Ranking minibinder variants against a bacterial DUF3791 protein

A methionine lies on the helical surface of a bacterial DUF3791 domain-containing protein, with glutamates to one side and a tyrosine to the other. This protein is our target, and the binder is a 76-residue miniprotein that meets it mainly through two helices. Every structure and outcome here is a computed prediction, and none has been checked in the laboratory.

The target sequence: MEANKILLQRKFARIIESLAKEAHITEEEAMGLFYTSKTYQLISQGISDLHCYADGYLVDELMLEYHLKKDIGYY

The starting binder: SKPISQLSPAEARREFAAVTVEALQIIAALRAEAGDSPEGDAEARFFGRMIMWFLREFAKVGGITDIAELERRLLN

Folding the sequences together gives this model.
């Protein structure tokens, strides 16, 4: 098994976990959003260096893509 | 690669089998790297959940309805 493939899968796992936390959704729901996203499609096609971007940046891009935002709690 | 929704049932069944084999190899590699640690076990289980997302999609298109044993292997 190629080391680069495992590192990328670990990155995806971190992104999915963070997306679930920030969007207040399940990890399974976050998997669906991630794997159907434009961000994942670009990474999987190898067209850009998106796999080199920080996890937080990519999570922010995903939140923007799906019009999700952090709950800042106006109570 | 081709979107899952555009696969024929036969193509989806072939992808289901191929991804299953690769996923088991990746899980074995992850466990070999991390040993029996709780952190390594959690990582392997999370990867199993990621792969099961794809396999459920392939099974849906391919008409594969009996995946419970595979779910147990990949999620446990």
């Amino acid at each position: 098994m190629e080391a680069n493939k495992i590192l990328l899968q670990r990155k995806f796992a971190r992104i999915i976990e963070s997306l679930a936390k920030e969007a207040h959704i399940t990890e399974e729901e976050a998997m669906g959003l991630f794997y159907t996203s434009k961000t994942y499609q670009l990474i999987s096609q190898g067209i850009s260096d998106l796999h080199c971007y920080a996890d937080g940046y990519l999570v922010d891009e995903l939140m923007l893509e799906y019009h999700l935002k952090k709950d800042i709690g106006y109570y | 690669s081709k979107p899952i929704s555009q696969l024929s049932p036969a193509e989806a069944r072939r992808e289901f089998a191929a991804v299953t084999v690769e996923a088991l190899q990746i899980i074995a590699a992850l466990r070999a790297e991390a040993g029996d640690s709780p952190e390594g076990d959690a990582e392997a289980r999370f990867f199993g959940r990621m792969i099961m997302w794809f396999l459920r999609e392939f099974a849906k298109v391919g008409g594969i309805t009996d995946i419970a044993e595979l779910e147990r292997r990949l999620l446990n």

What does F47N do in the binder's second helix? The variant is predicted to bind more tightly. Phenylalanine simply rests against target Q9, whereas asparagine also hydrogen-bonds to it, probably a better match for a polar amide. Binder M50 gains contact with target M31 too, and binder I51 with target Q9. This becomes the best design so far, and the next variants build on it.

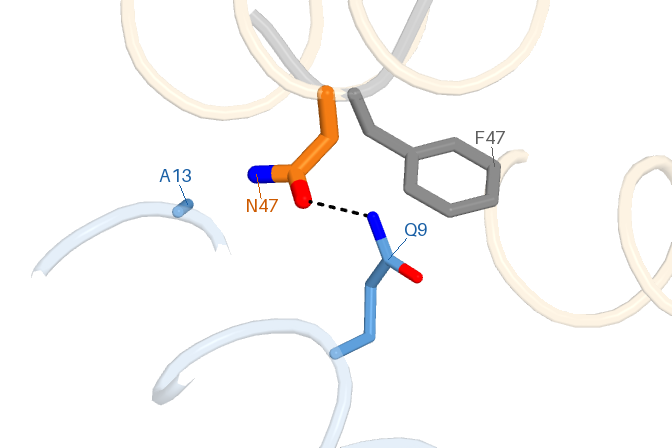
F47N beside target Q9 and A13, with the old side chain in gray, the new one in orange and target residues in blue. Dashes in these pictures mark polar contacts in a single prediction; the discussion ignores those that don't recur across predictions.

One turn along that helix, how does M50Q fare? The predicted effect is strongly negative. Methionine nestles among target F12, A13, I16 and M31, and with glutamine the binder can no longer be placed reliably. The two side chains are similar in length, so the likely trouble is burying an amide in a greasy patch.

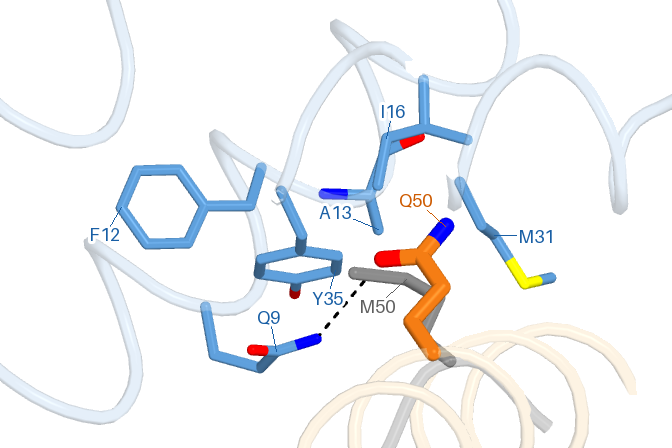
M50Q with target Q9, F12, A13, I16, M31 and Y35.

What about E22M, in the first helix? Predicted binding is weaker. Both glutamate and methionine lie against target K5, so the contacts alone do not explain it, though losing a negative charge beside a lysine may matter.

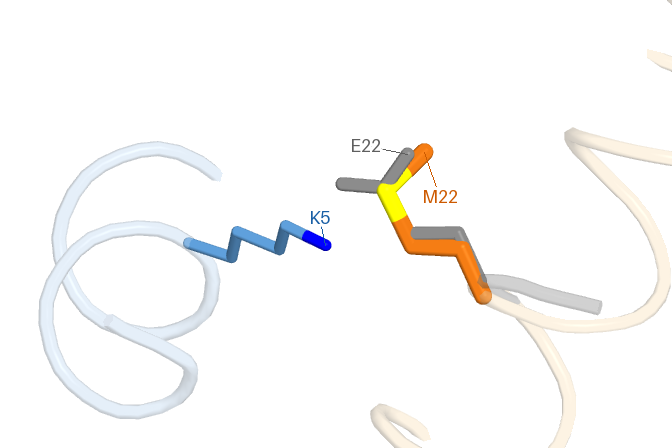
E22M next to target K5.

What happens when R49K exchanges one positive residue for another in the second helix? This variant is predicted to bind more weakly. Arginine forms salt bridges with target E27 and E28 and leans on M31. Lysine only grazes M31, and binder Q25 loses touch with target M1. Arginine's reach and broad charged tip seem to supply something that charge alone does not.

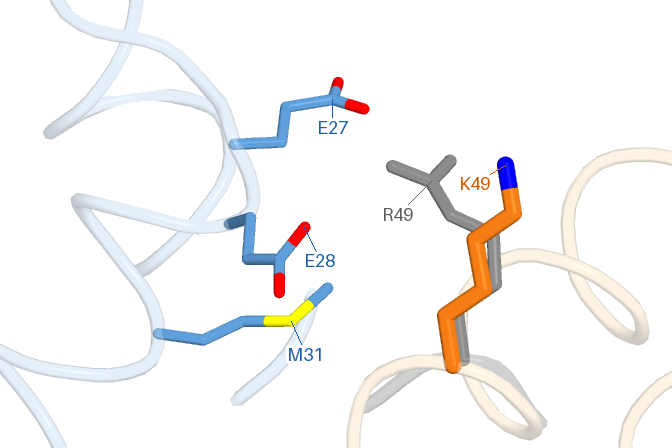
R49K with target E27, E28 and M31.

How does I26V, which removes one carbon in the first helix, turn out? Its predicted effect is large and negative. Isoleucine touches target M1 and Q9, while valine keeps only Q9. The shorter reach may be responsible, although the contact change is modest for such a drop.

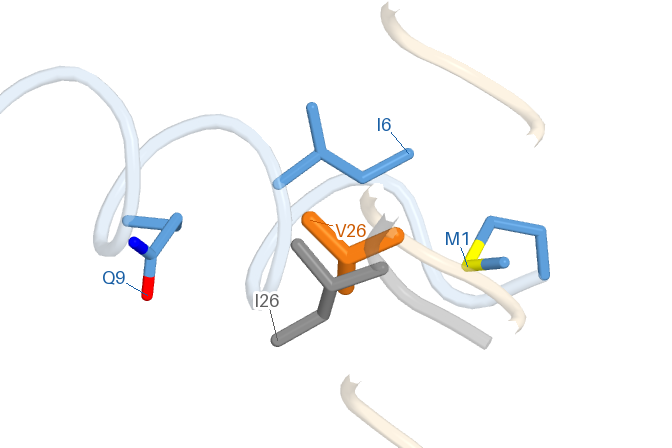
I26V with target M1, I6 and Q9.

At the tip of the binder's opening loop, what does S1N bring? The model predicts weaker binding. Serine makes a backbone hydrogen bond with target Q45, whereas asparagine merely brushes S44 and Q45. A side-chain swap can evidently disturb a backbone bond, perhaps by shifting how the chain end sits.

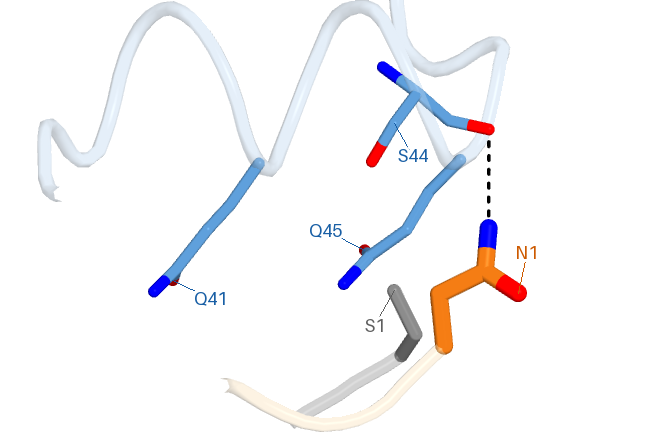
S1N near target Q41, S44 and Q45.

What comes of adding a hydroxyl with F46Y, in the second helix? The variant is predicted to bind far more weakly. Phenylalanine fits among target A13, I16, E27 and M31, but tyrosine yields no dependable bound arrangement. The pocket may offer neither room nor a partner for the hydroxyl.

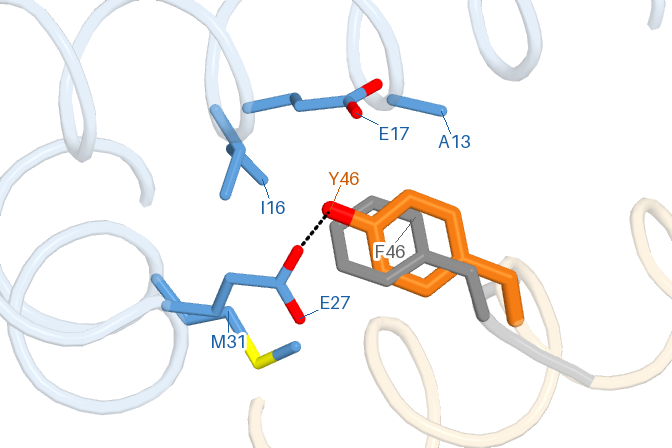
F46Y with target A13, I16, E17, E27 and M31.

Back in the opening loop, how does P3N compare? Predicted binding is essentially unchanged. Proline skims target Q41, and asparagine skims T36 and Q41, so neither appears to contribute much here. The best design so far keeps its proline.

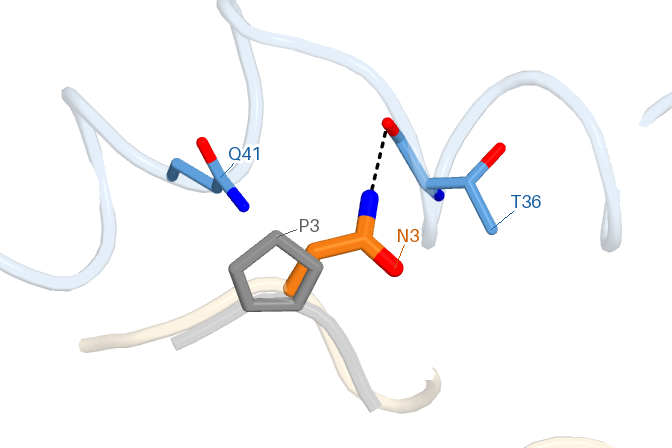
P3N near target T36 and Q41.

What if R49L puts a hydrophobic residue at binder position 49? The predicted effect is sharply negative. Arginine's salt bridges to target E27 and E28 vanish, leucine hardly reaches M31, and binder I51 loses contact with target Q9. The drop exceeds that for lysine, plausibly because the positive charge is now gone as well.

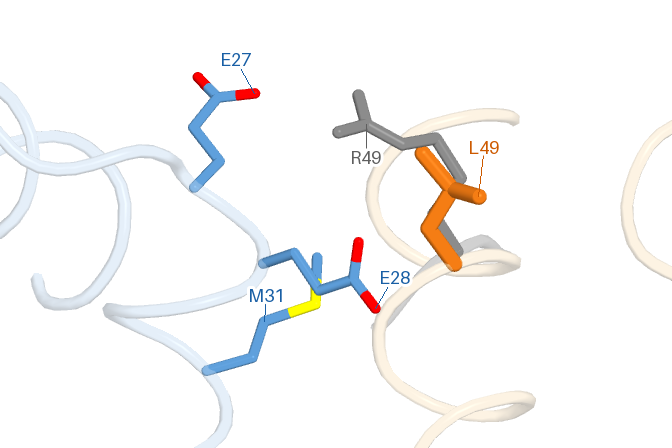
R49L with target E27, E28 and M31.

And what does leucine do at the chain's tip, in S1L? Binding is predicted to be much weaker. Leucine lies against target Q45, but the backbone hydrogen bond seen with serine is missing. Nonpolar contact looks like a poor substitute on this polar edge.

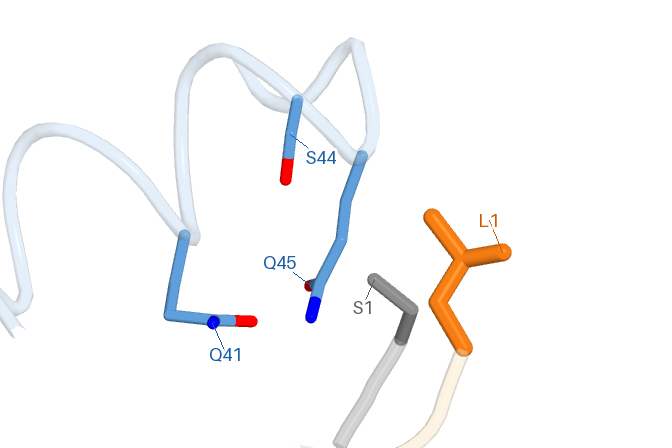
S1L near target Q41, S44 and Q45.

How does the interface respond to F46D? The variant is predicted to bind much more weakly. The ring that contacts target A13, I16, E27 and M31 is gone, and no trustworthy placement of the binder emerges. Aspartate would bring a negative charge into a mostly nonpolar pocket bordered by glutamate, which is probably costly.

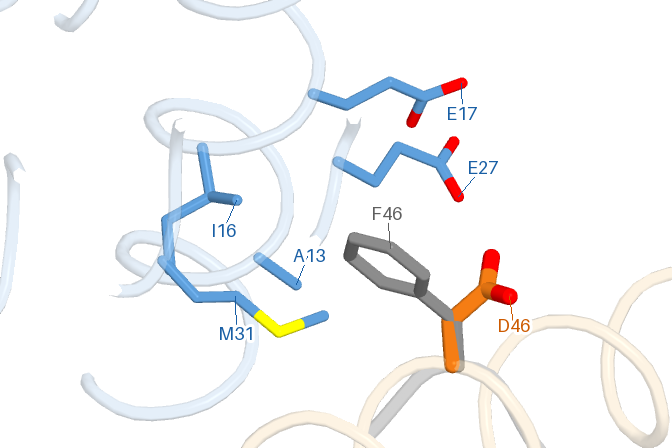
F46D laid onto the earlier design's pose, with target A13, I16, E17, E27 and M31.

What about a small nonpolar residue there, with F46V? Again the predicted effect is strongly negative. The bound position becomes uncertain, leaving no new contacts to interpret. Valine is presumably too short to span the pocket from target A13 to M31 as phenylalanine does.

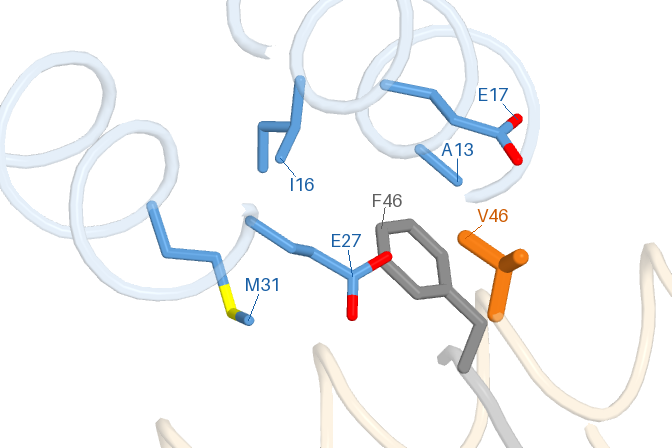
F46V with target A13, I16, E17, E27 and M31.

Where does K2I, in the opening loop, land? It is predicted to bind more weakly. Lysine has a glancing contact with target Q41, and isoleucine has no lasting contact at all. So faint an interaction does not really account for the result.

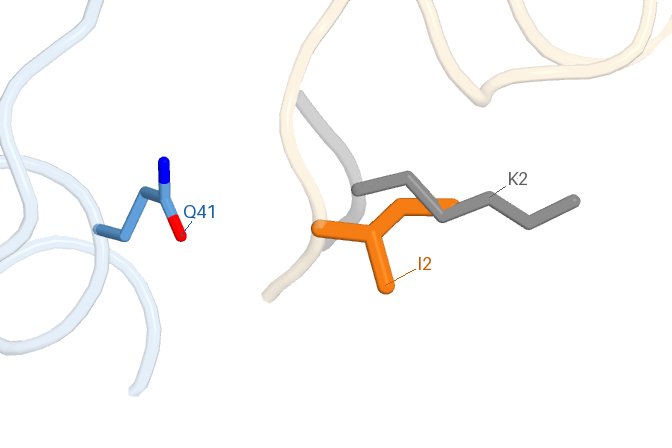
K2I near target Q41.

What follows when S1H places a ring at the start of the binder? Predicted binding falls steeply. Histidine brushes target Y40, Q41, S44 and Q45 but lacks the backbone hydrogen bond to Q45. Asparagine and leucine lose that bond too, which suggests that it is worth more than scattered light touches.

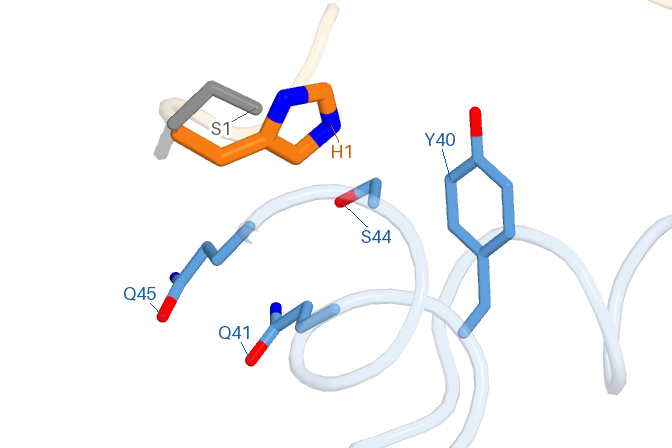
S1H with target Y40, Q41, S44 and Q45.

How does W53Y, a swap between aromatics in the second helix, fare? The predicted effect is negative. Tyrosine lies on target M31, G32 and Y35, just as tryptophan does. The unchanged partners leave the cause open, but a smaller ring may cover less of the flat surface that a glycine offers.

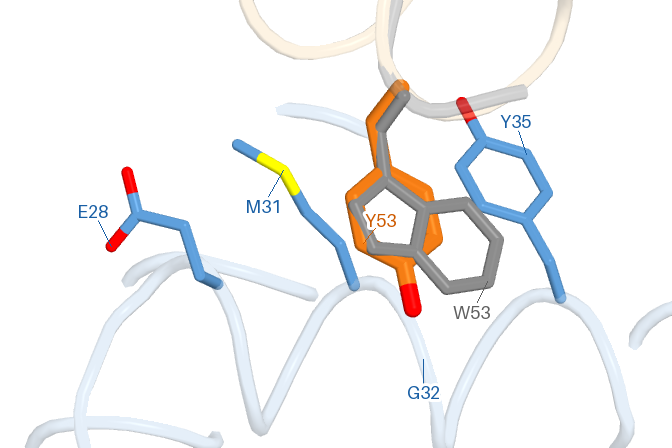
W53Y with target E28, M31, G32 and Y35.

What does tyrosine do two positions earlier, in I51Y? This variant is predicted to bind more tightly. Old and new side chains both rest on target Q9, and the contact changes occur elsewhere: binder W53 gains target T36, while binder I26 gains target K5 and gives up Q9. The larger ring may settle the helices a little differently. F47N+I51Y is now the best design so far.

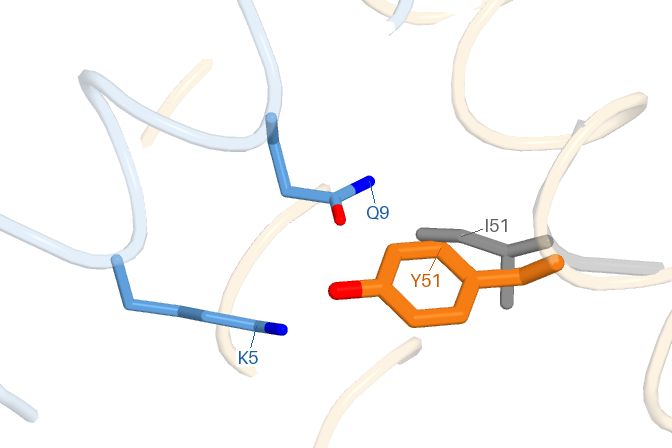
I51Y beside target K5 and Q9.

On that background, what is the effect of W53N? The predicted loss of binding is large. Tryptophan spreads across target M31, G32, Y35 and T36, while the asparagine variant cannot be positioned with any certainty. Together with the milder loss for tyrosine, this suggests that the patch favors a broad aromatic face.

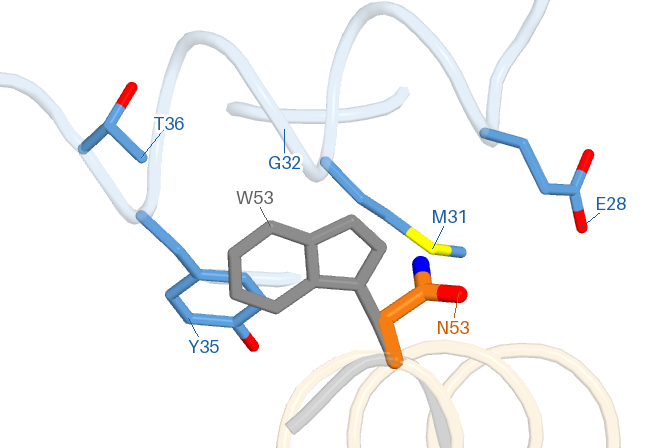
W53N laid onto the earlier design's pose, with target E28, M31, G32, Y35 and T36.

Next door in the same helix, how does F54R turn out? The predicted effect is positive. Phenylalanine touches target Y35 and Y40, whereas arginine lies along Y35 and hydrogen-bonds to Y40. A long stem with a polar tip plausibly suits tyrosines, which offer both a ring and a hydroxyl.

Other shifts may contribute. Binder Y51 gains a hydrogen bond to target Q9, binder N47 sits closely against that glutamine, and binder P3 settles on target Q41, although binder W53 loses target T36. The swap is kept, making F47N+I51Y+F54R the best design so far.

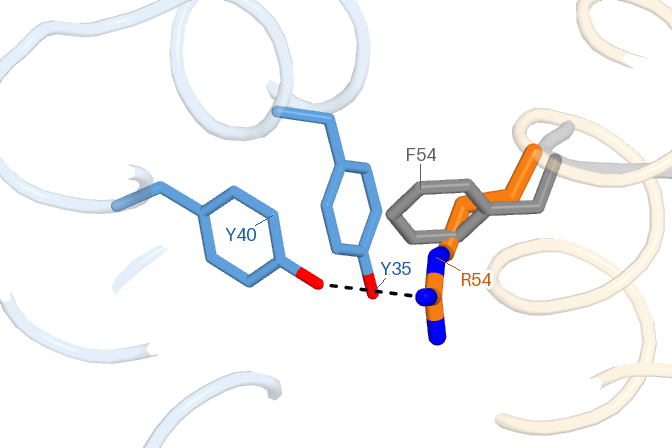
F54R beside target Y35 and Y40.

What does I26V do in this setting? Predicted binding stays about level. Isoleucine now touches target K5, and valine touches M1 instead, so the swap trades a partner where earlier it only lost one. That may be why the same swap behaves differently on the two backgrounds. Isoleucine stays.

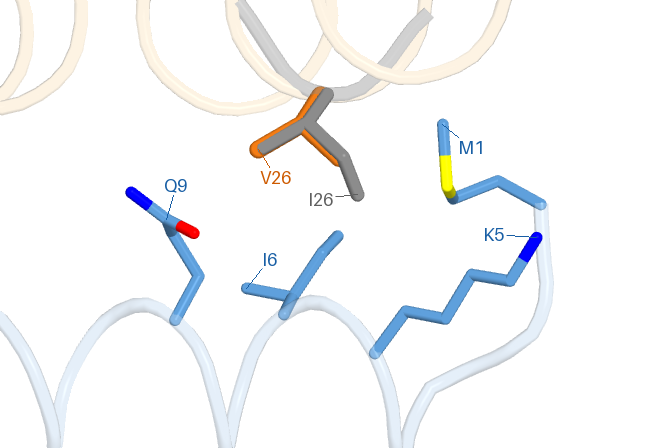
I26V with target M1, K5, I6 and Q9.

The best design overall is F47N+I51Y+F54R, which has a confidently modelled interface and is predicted to bind far more tightly than the start.

Its sequence: SKPISQLSPAEARREFAAVTVEALQIIAALRAEAGDSPEGDAEARFNGRMYMWRLREFAKVGGITDIAELERRLLN

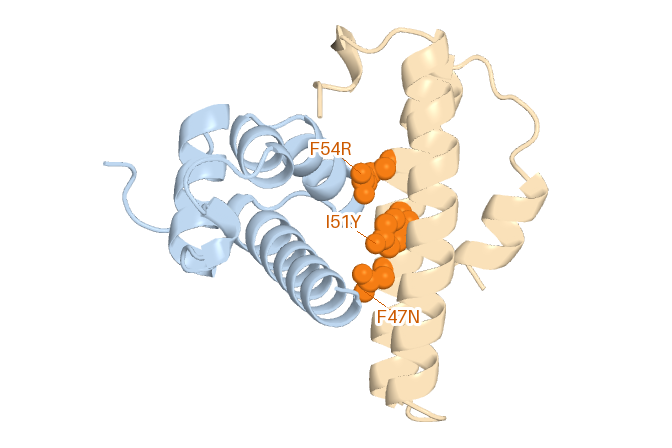
The whole final complex, with the target in pale blue, the binder in pale orange and side chains that differ from the start as orange spheres.

What, then, does this target want from a binder? The predictions favor a hydrophobic core on the binder's second helix: phenylalanine at 46 and methionine at 50 for the patch around target A13, I16 and M31, and tryptophan at 53 across target M31, G32 and Y35. Around that core they favor polar partners, with binder N47 and Y51 hydrogen-bonding to target Q9, binder R54 reaching target Y40, and binder R49 pairing with target E27 and E28. Binder E33 and E43 form salt bridges with target R10, though no variant probes them.

At the edges, the predictions favor binder S1 for its backbone bond to target Q45, and binder E22 beside target K5. Binder position 3 tolerates asparagine, while the preference at 26 depends on the surrounding design. They argue against putting smaller or more polar residues in the core, even a single added hydroxyl at binder position 46, against replacing the arginine at 49, and against adding bulk at the binder's first residue.